Mutating a nanobody against a Sphingobacteriaceae ester cyclase

The target is an ester cyclase from Sphingobacteriaceae: MPDLQFKIDFIVASENQVASRLIFHCTPKAEFKGIPVNGRKVLFAEHVFYKLLDDKISEVSLLIDTDAIRAQISQ

The starting nanobody, numbered sequentially like the target, is: QVQLVESGGGLVQAGGSLRLSCAASGALFIVVRWTWFRQAPGKEREFVAAVFFDTDRATYLPSVKGRFTISRDNAKNTVYLQMSSLKPEDTAVYYCGGLVLLIGGGSPLYKYWGQGTQVTVSS

Backbone model:
Amino acid sequence: MPDLQFKIDFIVASENQVASRLIFHCTPKAEFKGIPVNGRKVLFAEHVFYKLLDDKISEVSLLIDTDAIRAQISQ
Amino acid sequence: QVQLVESGGGLVQAGGSLRLSCAASGALFIVVRWTWFRQAPGKEREFVAAVFFDTDRATYLPSVKGRFTISRDNAKNTVYLQMSSLKPEDTAVYYCGGLVLLIGGGSPLYKYWGQGTQVTVSS
């Protein structure tokens, strides 16, 4: 995404966890996560949580606010 | 990709001080944890100090606590290690490490390492 802009809402880190909420304002290609974005610029949140065990990634939880994207392109 | 580059090593007399720096460069990224390690010839790599993105709290190897201070400058993507009261036992190659979020594409988390800077403490 050549026009990618992002803002950190928050990041928290410890020895065994990383949690983030990032806000993206960008133009995904024609289809993004099964959504026909059609070249529209959209604003959405990304939540990514990592757990580490013995300093290796043991779990990843990713959530992208696709409902916000759908609402923006249906207007 | 992210690249980490250490600097500030050198030769110093016992009791002296050095300040190491490590700068991260690359496209869109955030370093969420900085770590310093060291490795002396013939020995295993040893944890020295760490600091996190959202707090100034630092952790230290017990043998360097009180003599070394880790700090960071998020705006410059740089971590520092201020070393004082240096001993011959501190002689090693010092490496910086970063736990890094690469921004975009699900924001994957990776570990990066620098190539190291030599610190030599003479008696």

All structures and binding outcomes here come from computed predictions, not measurements.

Trial 1 makes V32I in the binder's CDR1 loop and L109S in CDR3. After these mutations, predicted affinity is far lower. Position 32 still touches target I11 and V18, but serine 109 loses leucine's packing and backbone hydrogen bond with target Y50. Binder S107 loses its bond to Y50 too. A loosened CDR3 may be responsible, though neither mutation is tested alone.

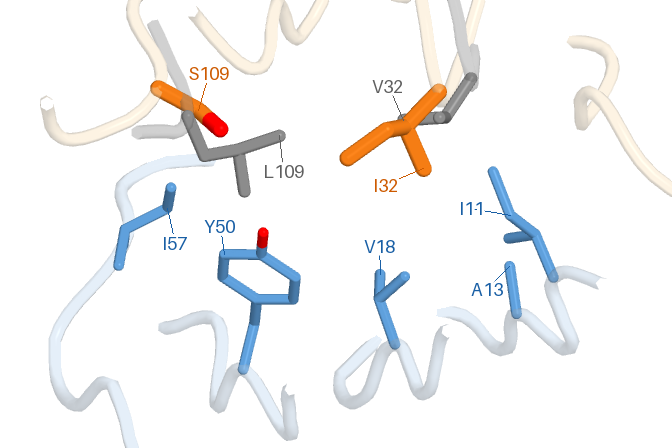
V32I and L109S near target I11, V18, Y50 and I57, with old side chains gray, new ones orange and target residues blue. These views use one predicted model apiece and draw its polar contacts as dashes; a bond that most other predictions lack is treated as absent in the text.

Trial 2 makes F52T and F53L in CDR2. This variant's predicted affinity decreases. Threonine only grazes target A13, where the old ring covered A13, S14 and E15, and leucine keeps target I11 but loses I8. The smaller side chains seem unable to cover what the rings did.

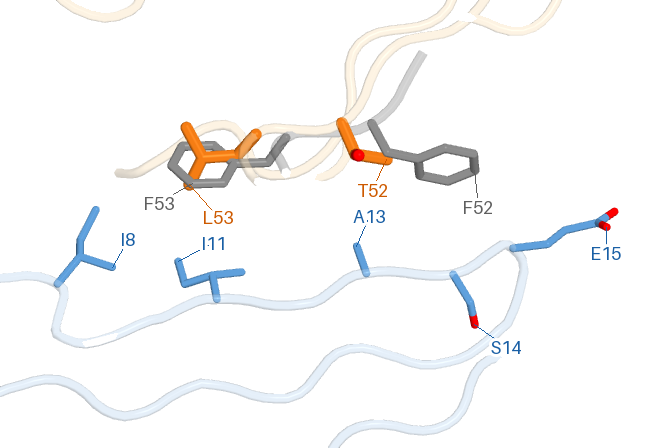
F52T and F53L beside target I8, I11, A13, S14 and E15.

Trial 3 combines V32L with F52T. Following this pair, the target is expected to be bound far worse than by the running best, still the starting design. Leucine loses target I11, and threonine finds no stable partner. The binder shifts, and its CDR3 loses hydrogen bonds to target E46 and Y50, so the disturbance reaches beyond the mutated loops.

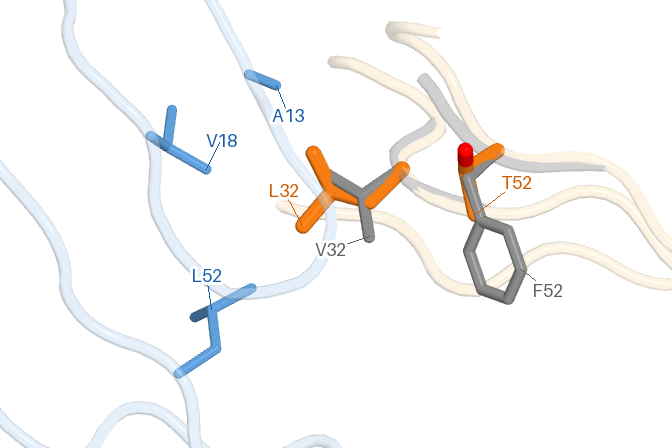
V32L and F52T near target A13, V18 and L52, with the old binder laid onto the new pose.

Trial 4 makes R33S in CDR1 and L101A in CDR3. Afterward, modelled affinity is far lower. The arginine formed a salt bridge with target D55, and the leucine rested against target Y50. Shortening both plausibly removes that support, but the variant cannot be placed reliably, so its contacts are unknown.

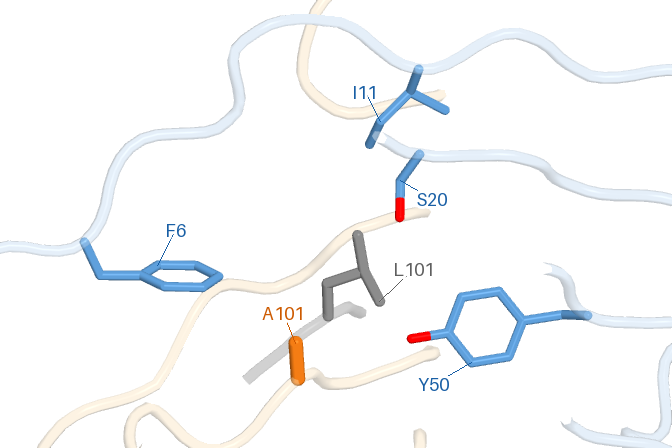
L101A with target F6, I11, S20 and Y50.

Trial 5 makes I103V in CDR3. The variant's predicted affinity increases, and it becomes the running best. Valine keeps isoleucine's contacts with target F6 and F24 and adds L22. Being one carbon smaller may let it settle more comfortably into this hydrophobic patch on the target's strands.

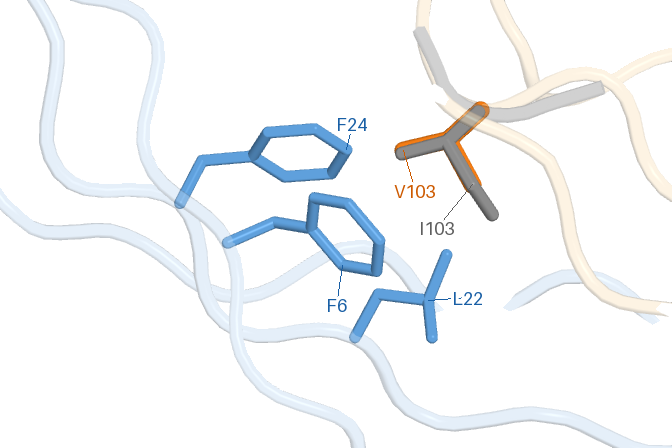
I103V among target F6, L22 and F24.

Trial 6 makes R33N. Following it, the target is predicted to be bound about as well as by the running best, and the mutation is not kept. The salt bridge to target D55 gives way to a hydrogen bond with the backbone of target S14, suggesting that one polar contact can stand in for the other.

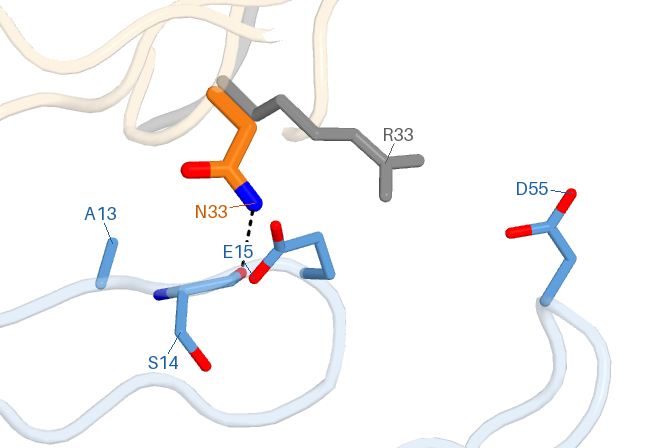
R33N with target A13, S14, E15 and D55.

Trial 7 makes V32D. After this mutation, computed affinity is far lower. Valine sat against target I11 and V18, whereas the aspartate variant has no dependable binding position. Burying a charge against those hydrophobic side chains is probably too costly.

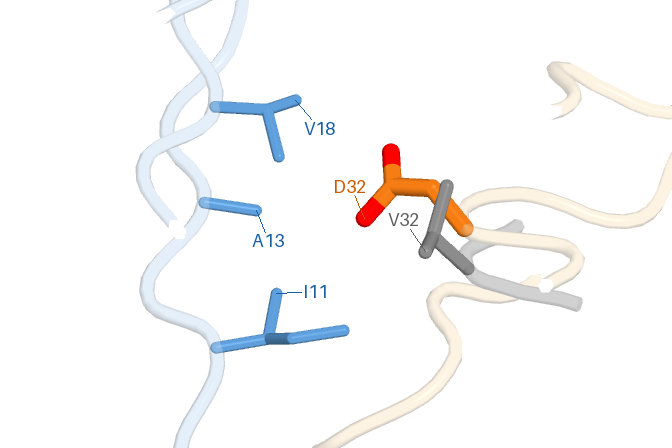
V32D near target I11, A13 and V18.

Trial 8 makes V32L alone. The variant's predicted affinity decreases. Leucine touches target I11 and V18 just as valine does, so the contacts do not explain the drop. The site may simply fit the more compact valine.

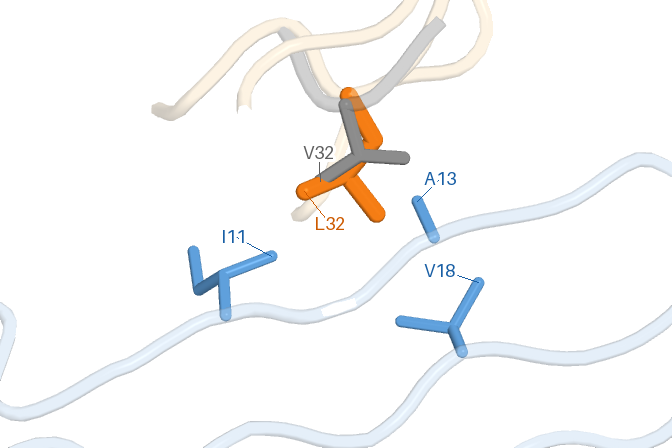
V32L near target I11, A13 and V18.

Trial 9 makes D54L in CDR2 and G106N in CDR3. Following these, the target is expected to be bound worse than by the running best. Leucine keeps target I11 but loses V12 and the hydrogen bond to the A13 backbone. Asparagine, replacing a glycine that only brushed the surface, hydrogen bonds to target K33 and leans on L62. Those gains apparently fail to cover the losses.

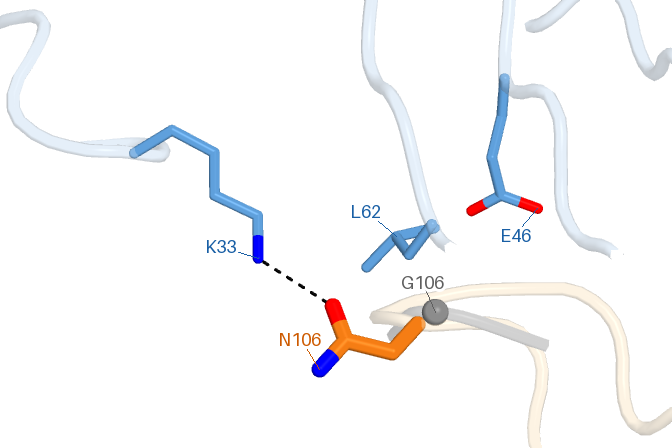
G106N with target K33, E46 and L62.

Trial 10 makes D54W. After it, predicted affinity is lower. Like leucine, tryptophan retains only target I11. Both replacements give up target V12 and the A13 hydrogen bond, which suggests that aspartate's small polar group is worth more here than hydrophobic bulk.

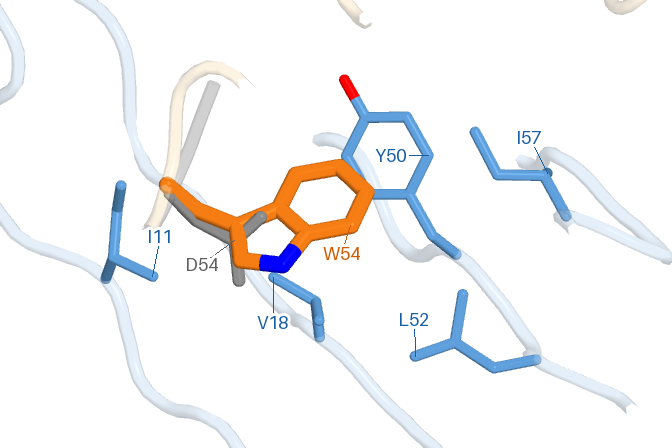
D54W with target I11, V18, Y50, L52 and I57, with the old binder laid onto the new pose.

Trial 11 makes L28Y in CDR1 and P108T in CDR3. The variant's predicted affinity is roughly maintained, and neither mutation is kept. Tyrosine covers target L4 and F6 as leucine did, while threonine, replacing a proline with no lasting contact, skims target Y50. Binder S107 gains a backbone hydrogen bond to target E46 as binder L101 leaves Y50, perhaps an even trade.

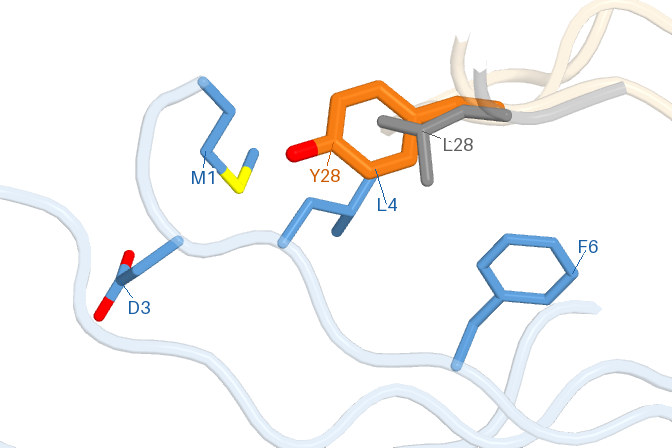
L28Y beside target M1, D3, L4 and F6.

Trial 12 makes I30Q in CDR1. Following it, the target is predicted to be bound far worse than by the running best. Isoleucine nestled among target F6, I8 and I11, and with glutamine no trustworthy arrangement emerges. A polar amide likely suits this greasy patch poorly.

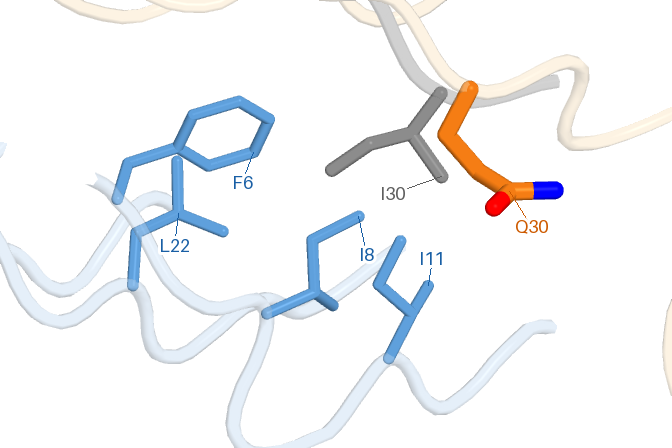
I30Q among target F6, I8, I11 and L22.

Trial 13 makes P108E. Afterward, modelled affinity is about the same, so proline stays. Glutamate only grazes target Y50, and binder S107 and L101 make the same trade as in trial 11. Position 108 seems tolerant because it hardly engages the target.

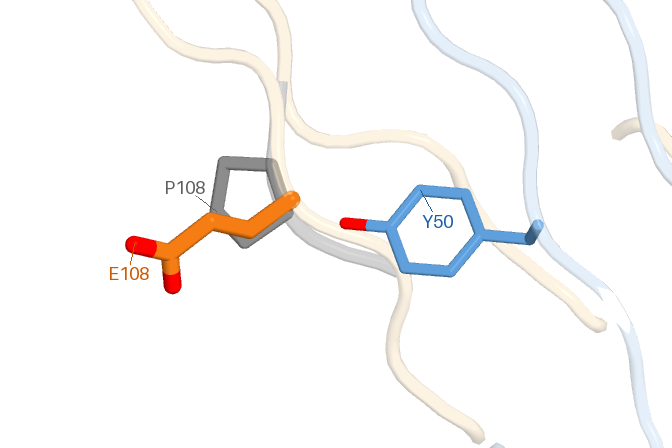
P108E next to target Y50.

Trial 14 makes F53Y in CDR2 and S107T in CDR3. The variant's predicted affinity increases, and both join I103V in the running best. Threonine preserves serine's hydrogen bonds to target E46 and Y50 and adds packing against V48, presumably through its extra methyl group. Tyrosine holds target I11 but loses I8 in this model. The contacts point toward threonine, though the pair is never separated.

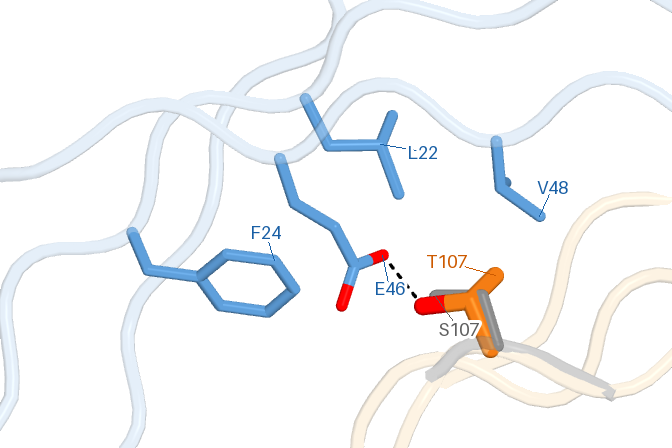
S107T with target L22, F24, E46 and V48.

Trial 15 makes R57S in CDR2. Following it, the target is expected to be bound far worse than by the running best. Arginine only brushed target A13 and S14, and serine makes no lasting contact, so local changes explain little. The effect may be indirect, since binder L109 and K111 lose hydrogen bonds to target Y50 and D55, respectively.

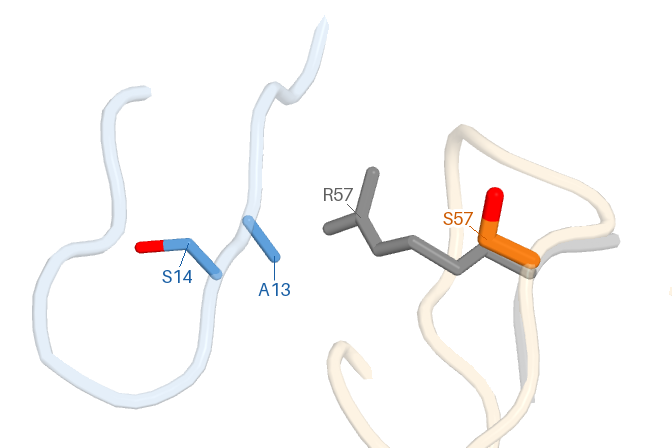
R57S near target A13 and S14.

Trial 16 makes F52Y and R57S in CDR2 with G105E in CDR3. After these mutations, predicted affinity is higher, and all three are kept. Tyrosine preserves the ring's packing on target A13, S14 and E15 and adds a hydrogen bond to the E15 backbone. Glutamate forms a salt bridge with target K33 where glycine had no steady partner, and binder G106 gains a backbone hydrogen bond to target E46. Serine 57 again has no stable contact. Its companions appear to offset the harm it did alone, though their shares are unknown.

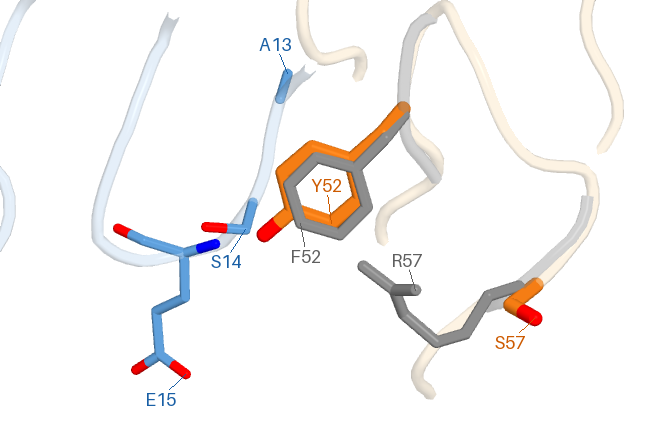
F52Y and R57S beside target A13, S14 and E15.

The overall best design carries F52Y, F53Y, R57S, I103V, G105E and S107T, and is predicted to bind far better than the start: QVQLVESGGGLVQAGGSLRLSCAASGALFIVVRWTWFRQAPGKEREFVAAVYYDTDSATYLPSVKGRFTISRDNAKNTVYLQMSSLKPEDTAVYYCGGLVLLVGEGTPLYKYWGQGTQVTVSS

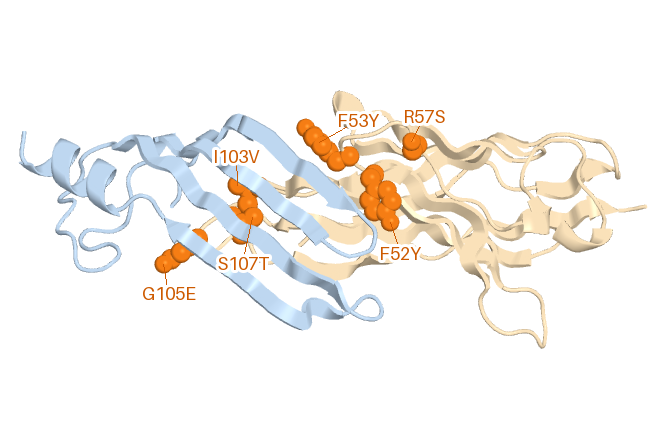
The whole final complex, with the target pale blue, the binder pale orange and side chains that differ from the start as orange spheres.

The predictions favor a binder that meets this target's hydrophobic strands with compact nonpolar side chains. Binder I30, V32 and V103 together cover target F6, I8, I11, V18, L22 and F24. In CDR2, the models prefer aromatic rings at 52 and 53, and an aspartate at 54 to bond with the target's A13 backbone. In CDR3, they favor T107 and L109 holding target Y50, with T107 also reaching target E46 and V48. Complementary charges complete the modelled interface, with binder E105 facing target K33, and binder R33 and K111 facing target D55.

Binder positions 28 and 108 look tolerant, and 33 accepts asparagine. The predictions argue against polar or charged residues at 30 and 32, extra bulk at 32, hydrophobic replacements at 54, and R57S on its own. Less certainly, because the mutations came in pairs, they also discourage shrinking the side chains at 52, 53, 101 and 109.